# Fitting a minibinder to an alpha/beta hydrolase

This site on an alpha/beta hydrolase from Bacillota poses a double chemical problem: a strand offers polar backbone groups for hydrogen bonding, while the helices beside it present largely oily side chains. A 77-residue minibinder has to accommodate both.

Target sequence: MSTATVRKERLEFKSGGTACVGYLYGKSTEIPKPCIIMGAGFGGTQDTPSMVAVATAFAQAGFHAFTFDYRNLGESEGEIRQLVSVSDQQEDFMQAIRYIKKHPAVDETRLGL

Starting binder: SVERTDTELILRFPNWSKGLQVAIIFNDKDGDPVDVFLQIKDGKLTKGSYKGKVEKVDVTYDKKKDLLTARITLEPN

Modelled complex:
């Protein structure tokens, strides 16, 4: 059983013309693993201690975890900072899912438990 | 934490008190794809959908521990 260090890879994806930033946690990117994608609640960001701790724990347990910043928040683009729009955040979440499903570490056609 | 068997996937989110959107993407024991999409607010599942052989999804919130638990039960063979 590996005790390899959890790594985190910074990734960008587009949502509605906005570049959103997220982090993919895992011990290895060469073997597809189940993935847990998390968006914090309204006004939250991917870098809060509780979000980082949860993502790290999932990675330690053999999953990949992808956390990201909704538009206007954290490291993601957006001209009106800290603006929270429920419909925009729902779009960002859907685009995060679509994006990460195509990532080689997650590709659903190659996943296993 | 995360726990899994042939029939369940259990996710626990400690120190969580705000809304959360979660997607879980995995394959069941037969290798078939399963996607689960959850929107949680105030410890309650407000929107949920899934694709694949999922029997049910249960979300519980222990306010005393600030612990959210999502239990995904897969259909039997």
């Amino acid at each position: 059983m590996s005790t390899a260090t959890v790594r985190k890879e910074r990734l960008e994806f587009k949502s509605g013309g906005t570049a959103c930033v997220g982090y993919l946690y895992g011990k290895s990117t060469e073997i597809p693993k189940p993935c847990i994608i998390m968006g914090a609640g309204f006004g939250g960001t991917q870098d809060t201690p509780s979000m980082v701790a949860v993502a790290t724990a999932f990675a330690q347990a053999g999953f990949h975890a992808f956390t990201f910043d909704y538009r206007n928040l954290g490291e993601s683009e957006g001209e009106i900072r800290q603006l929270v729009s429920v419909s925009d955040q729902q779009e960002d979440f859907m685009q995060a899912i679509r994006y990460i499903k195509k990532h080689p570490a997650v590709d659903e056609t190659r996943l296993g438990l | 934490s995360v726990e899994r068997t042939d029939t369940e996937l259990i996710l626990r989110f400690p120190n969580w008190s705000k809304g959360l959107q979660v997607a879980i993407i995995f394959n069941d024991k037969d290798g078939d794809p399963v996607d689960v999409f959850l929107q949680i607010k105030d410890g309650k599942l407000t929107k949920g959908s899934y694709k694949g052989k999922v029997e049910k999804v249960d979300v519980t919130y222990d306010k005393k521990k600030d612990l959210l638990t999502a239990r995904i039960t897969l259909e039997p063979n």

All structures and binding changes here come from computation, not experiment. Each candidate is built from and compared with the template, the best design so far. Mutated residues belong to the binder, and the residues they contact belong to the target.

## W16M

Problem: Loop residue Trp16 makes no steady contact. Is the predicted effect of W16M on affinity positive, negative, or null?

Solution: Positive, and this candidate becomes the template. Met16 packs against Met51 and Val54, and binder Asn15 gains a hydrogen bond to Ser50. Flexible methionine probably settles against this helix more easily than a rigid indole.

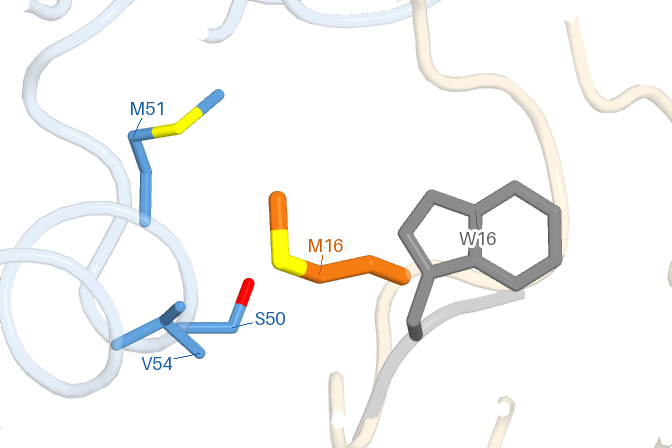
W16M beside Ser50, Met51 and Val54, with the old side chain gray, the new one orange and target residues blue. Only one of the repeated predictions is pictured each time, with dashes for its possible hydrogen bonds; some don't hold up in repeat predictions, and the text doesn't count them.

## L9Y

Problem: Leu9, on strand 2, rests against Phe63. What does L9Y do to the modelled interaction?

Solution: It loosens it. Tyr9 still meets Phe63, so the contacts leave the decline unexplained.

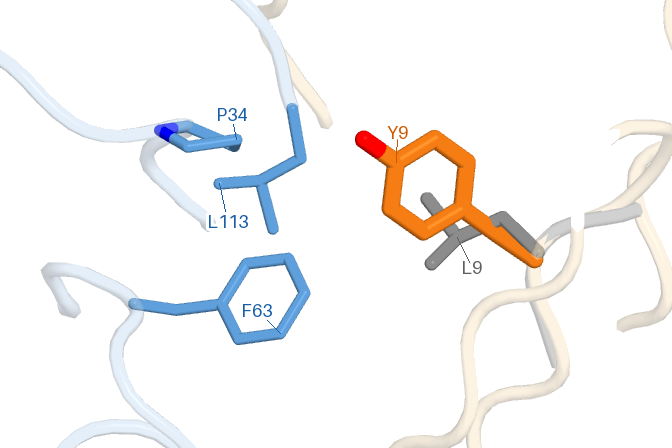
L9Y with target Pro34, Phe63 and Leu113.

## F13Y

Problem: Phe13, on strand 2, packs against Met38, Val54 and Phe58. Does F13Y retain, exceed, or fall short of the template's predicted binding?

Solution: It falls far short. Tyr13 loses Met38, and binder Leu11 loses Ile36. The added hydroxyl probably fits poorly among these nonpolar side chains.

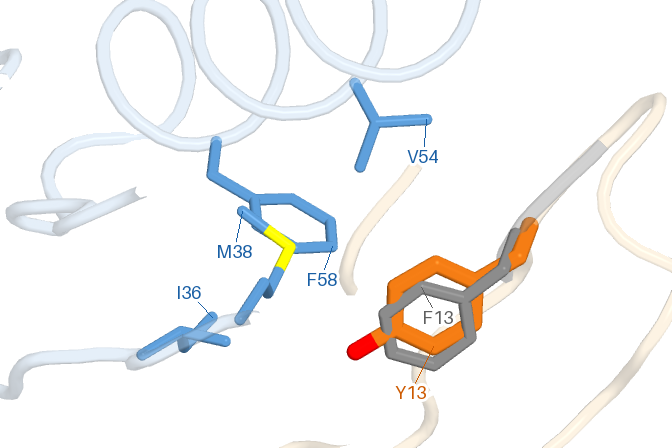
F13Y with target Ile36, Met38, Val54 and Phe58.

## L20Q

Problem: Leu20, on strand 3, contacts Met38. Is L20Q predicted to be affinity-enhancing, affinity-reducing, or neutral?

Solution: Affinity-reducing. Gln20 only grazes Gly39 and Met51, while binder Phe13 loses Val54 and binder Met16 loses Met51. A polar amide may unsettle this hydrophobic cluster.

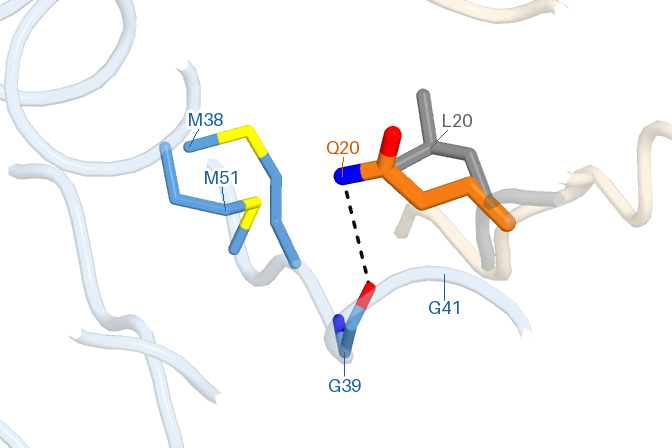
L20Q with target Met38, Gly39, Gly41 and Met51.

## R4I, L20Y and I25W

Problem: Arg4 on strand 1 brushes Pro34, and Leu20 contacts Met38. Ile25 on strand 3 pairs its backbone with Cys35 and packs against Ile37 and Lys101. Is the predicted effect of these mutations positive, negative, or null?

Solution: Strongly negative. Ile4 reaches Phe63 and Leu113, but Tyr20 loses Met38. Trp25 spreads toward Ile100, Val106 and Glu108 while losing its backbone bond. Bulk may disturb strand pairing, though no single mutation can be blamed.

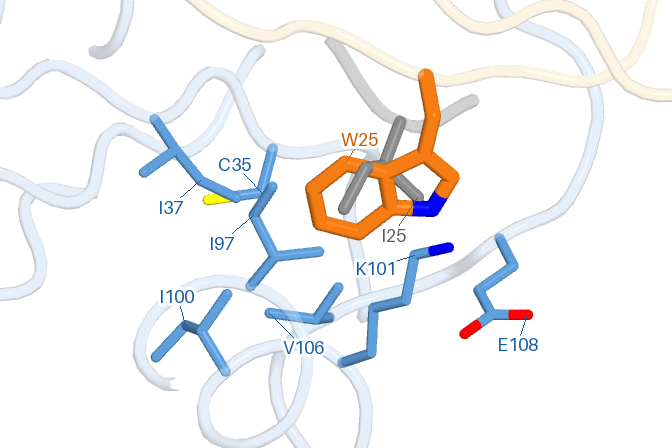
I25W with target residues including Cys35, Ile37, Ile100 and Lys101.

## Q21W, A23M and F37L

Problem: On strand 3, Gln21 hydrogen-bonds to Tyr70 and contacts Phe93, while Ala23 contacts Ile37, Phe93 and Ile97. Phe37, on strand 4, meets Ile97. What do these mutations do to the modelled interaction?

Solution: Nothing notable; it holds, and the template stays. Trp21 trades Tyr70 for Gln90, Met23 loses Phe93, and Leu37 shifts onto Phe93. Backbone bonds to Gly39 and Ile37 survive, perhaps making such exchanges tolerable.

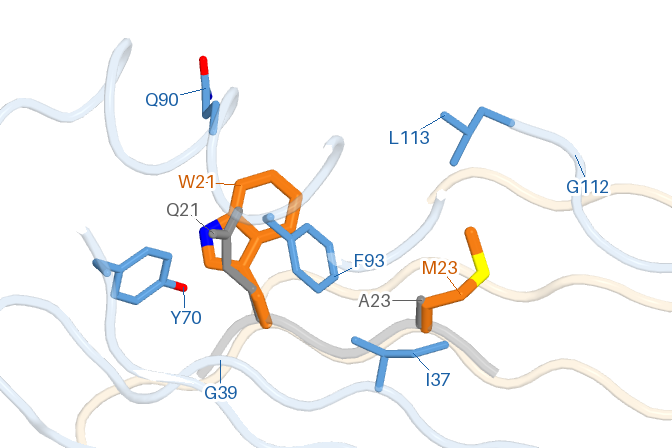
Q21W and A23M with target residues including Ile37, Tyr70, Gln90 and Phe93.

## R12E, P14A and A23V

Problem: On strand 2, Arg12 skims Phe58 and Pro14 packs against Val54. Ala23 contacts Ile37, Phe93 and Ile97. Does this candidate retain, exceed, or fall short of the template's predicted binding?

Solution: It falls short. Glu12 still skims Phe58, Ala14 makes only light contact, and Val23 keeps its backbone bond to Ile37 but loses the packing there. Thinner hydrophobic contact may be responsible, but the three effects cannot be separated.

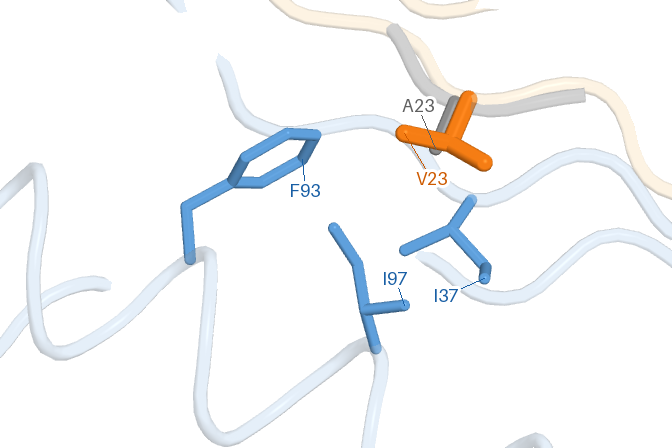
A23V with target Ile37, Phe93 and Ile97.

## D28L

Problem: Asp28, on strand 3, has no stable target partner. Is D28L predicted to be affinity-enhancing, affinity-reducing, or neutral?

Solution: Affinity-reducing. Leu28 makes just a glancing contact with Leu113, which does not explain the loss.

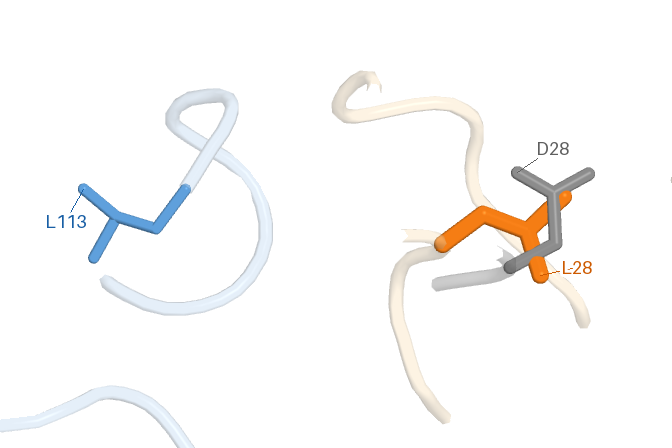
D28L with target Leu113.

## D35P

Problem: Asp35, on strand 4, forms a salt bridge with Lys101. Is the predicted effect of D35P positive, negative, or null?

Solution: Strongly negative. Pro35 has no lasting target contact. Losing the charge pair probably matters, and proline, which lacks a backbone NH, may also distort the strand.

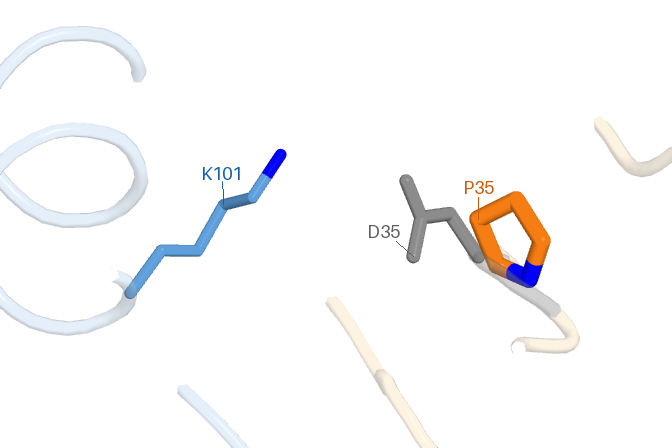
D35P with target Lys101.

## D28Q

Problem: The template's Asp28 makes no steady contact. What does D28Q do to the modelled interaction?

Solution: It loosens it. Gln28 brushes Lys101 and the loop from Val106 to Glu108, while binder Leu11 loses Ile36 and binder Phe13 loses Met38. Since leucine also does worse, aspartate may help indirectly, perhaps by supporting the binder's shape.

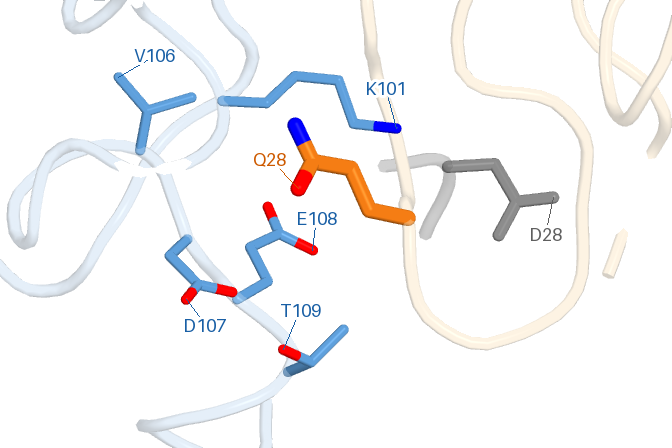
D28Q near target Lys101 and Val106 through Thr109, with the old binder laid onto the new pose.

## Q21Y

Problem: Gln21 pairs its backbone with Gly39, hydrogen-bonds to Tyr70 and contacts Phe93. Does Q21Y retain, exceed, or fall short of the template's predicted binding?

Solution: It falls short. Tyr21 keeps Gly39 and Phe93 and trades Tyr70 for Gln90. Tryptophan makes the same trade in a candidate that holds level, so these contacts offer no clear explanation.

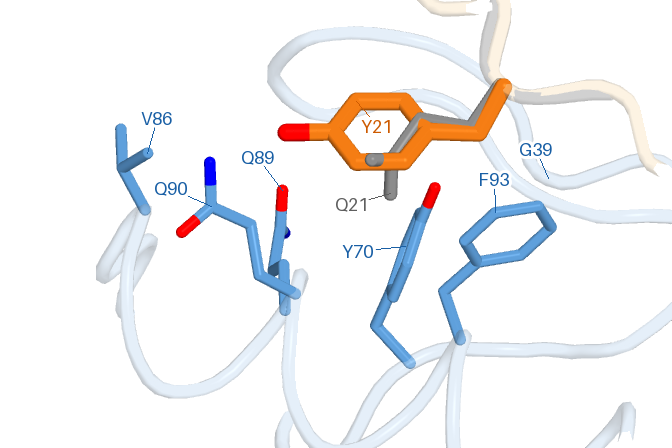
Q21Y with target residues including Gly39, Tyr70, Gln90 and Phe93.

## V2A, I24Y and D35N

Problem: Val2 on strand 1 packs against Phe58 and Phe63, Ile24 on strand 3 meets Ile36, and Asp35 pairs with Lys101. Is this candidate predicted to be affinity-enhancing, affinity-reducing, or neutral?

Solution: Sharply affinity-reducing, with no reliable pose from which to read contacts. Less packing at position 2, crowding at 24 and the missing charge at 35 are all possible causes.

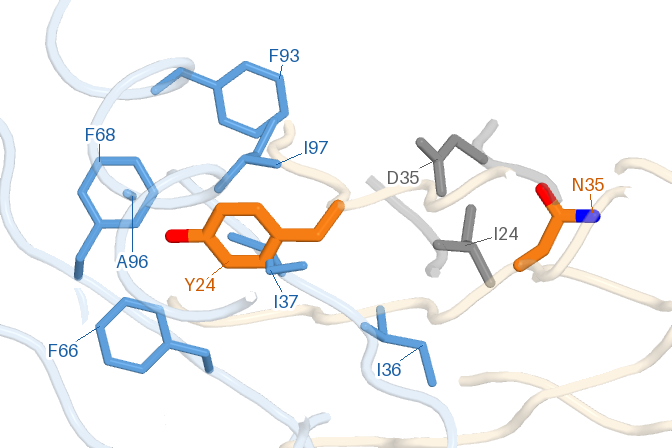
I24Y and D35N laid onto the earlier design's pose, with target residues including Ile36, Ile37, Phe93 and Ile97.

## Q21M

Problem: Gln21 bonds to Gly39 and Tyr70 and lies against Phe93. Is the predicted effect of Q21M positive, negative, or null?

Solution: Null, so the template stays. Met21 keeps the backbone bond and packs against Tyr70, Gln89, Gln90 and Phe93. The hydrogen bond to Tyr70 thus appears replaceable.

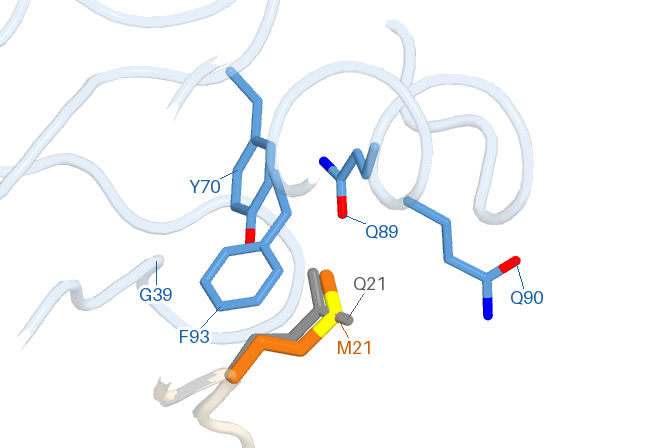
Q21M with target Gly39, Tyr70, Gln89, Gln90 and Phe93.

## F26E

Problem: Phe26, on strand 3, rests on Pro34. What does F26E do to the modelled interaction?

Solution: It loosens it greatly, and the binder's placement becomes uncertain. A carboxylate is costly to strip of water and probably cannot replace an aromatic ring against proline.

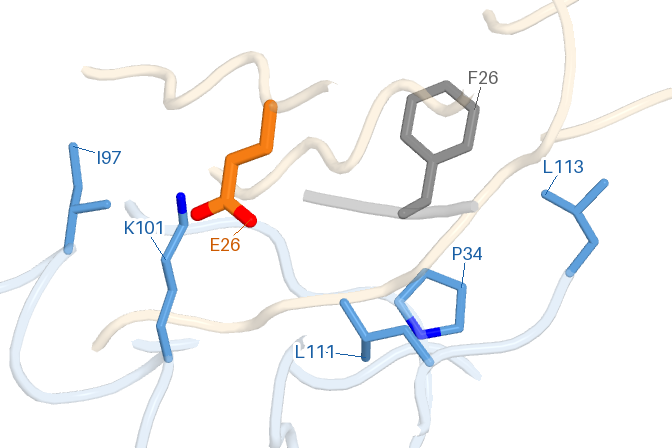
F26E laid onto the earlier design's pose, with target residues including Pro34, Leu111 and Leu113.

## S1W, R4F and V22L

Problem: On strand 1, Ser1 grazes Phe58 and Arg4 grazes Pro34. Val22, on strand 3, packs against Met38. Does this candidate retain, exceed, or fall short of the template's predicted binding?

Solution: It retains it, without replacing the template. Trp1 reaches Val54 and Ala57, and Phe4 meets Pro34, Phe63 and Leu113. However, Leu22 makes only light contacts and binder Leu9 loses Phe63, so gains and losses may cancel.

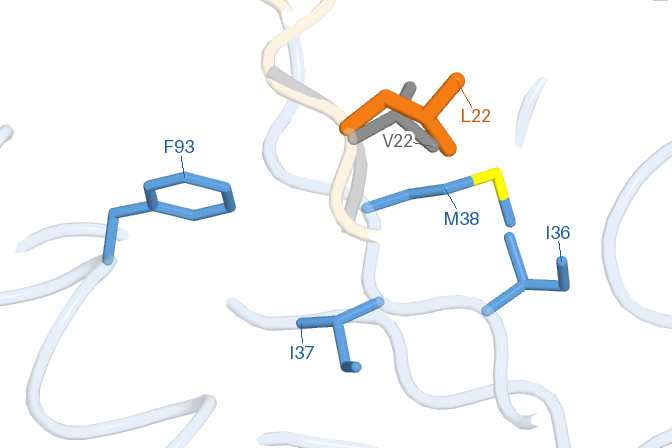
V22L with target Ile36, Ile37, Met38 and Phe93.

## Q21S, I24A and I25L

Problem: Along strand 3, Gln21 engages Gly39, Tyr70 and Phe93, Ile24 meets Ile36, and Ile25 engages Cys35, Ile37 and Lys101. Is this candidate predicted to be affinity-enhancing, affinity-reducing, or neutral?

Solution: Affinity-enhancing, and all three mutations enter the template. Ser21 gives up Tyr70, Ala24 just brushes Cys35 and Ile36, and Leu25 keeps isoleucine's partners. Binder Met16 adds Ser50. Smaller side chains may let the paired strands settle better, but the contacts do not establish this or single out one mutation.

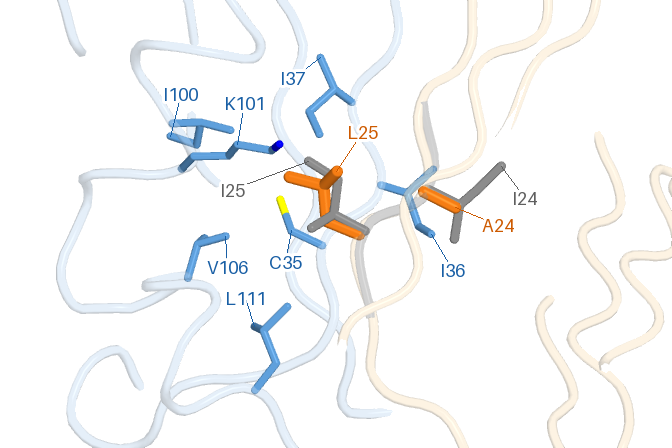
I24A and I25L with target residues including Cys35, Ile36, Ile37 and Lys101.

## R12K, A23F and F37W

Problem: Arg12 skims Val54 and Phe58, Ala23 contacts Ile37, Phe93 and Ile97, and Phe37 meets Ile97. Is the predicted effect of these mutations positive, negative, or null?

Solution: Null, so the template stays. Lys12 behaves like arginine, Phe23 adds Lys101, and Trp37 adds Phe93 and Met94. Binder Gly19 loses its backbone bond to Gly41 and binder Leu25 loses Ile37, possibly offsetting the extra packing.

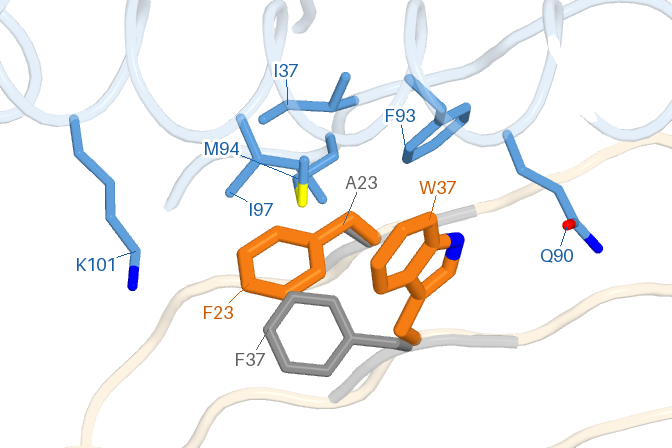
A23F and F37W with target residues including Ile37, Phe93, Met94, Ile97 and Lys101.

## L11I, M16R and F26L

Problem: Leu11 on strand 2 contacts Ile36 and Phe58, Met16 contacts Ser50, Met51 and Val54, and Phe26 rests on Pro34. What do these mutations do to the modelled interaction?

Solution: They loosen it greatly. Ile11 loses Ile36, Arg16 hydrogen-bonds to Ser50 but loses Val54, and Leu26 moves from Pro34 to Phe63. Binder Phe13 also loses Met38. Disrupted hydrophobic packing is a likely cause, though each mutation's share is unknown.

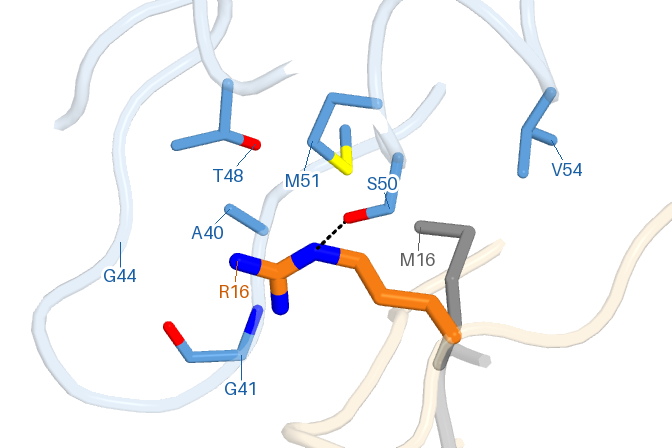
M16R with target residues including Ala40, Ser50, Met51 and Val54.

## What this target wants from a binder

The best design carries W16M, Q21S, I24A and I25L, and is predicted to bind far better than the starting binder.

Final sequence: SVERTDTELILRFPNMSKGLSVAALFNDKDGDPVDVFLQIKDGKLTKGSYKGKVEKVDVTYDKKKDLLTARITLEPN

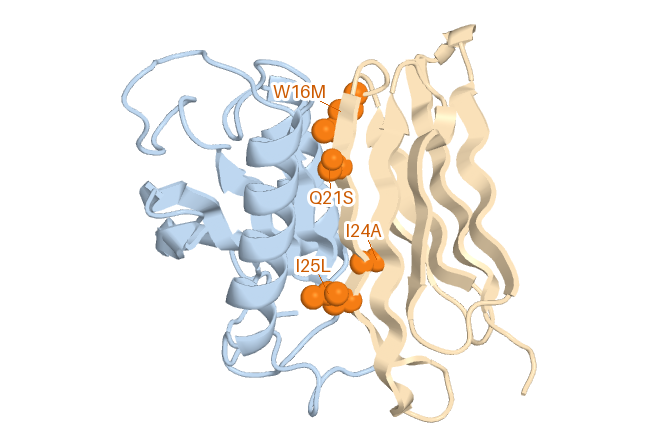
The final complex, with the target pale blue, the binder pale orange and side chains that differ from the start as orange spheres.

The predictions favor a binder strand whose positions 19, 21, 23 and 25 pair with the backbone of target Gly41, Gly39, Ile37 and Cys35. Serine at 21, alanine at 24 and leucine at 25 work well as a set.

Around that strand, they favor nonpolar packing: binder Val2, Leu9, Leu11 and Phe13 over the patch containing target Val54, Phe58 and Phe63, flexible methionine at 16 against Met51 and Val54, and leucine at 20 near Met38. Binder Phe26 covers Pro34, Ala23 and Phe37 meet Ile97, and Asp35 supplies a negative charge for Lys101.

They disfavor tyrosine at binder positions 9, 13 and 21, glutamine at 20, glutamate at 26, proline at 35, and leucine or glutamine in place of Asp28. Candidates that add large rings for extra contact at best match the template's predicted binding.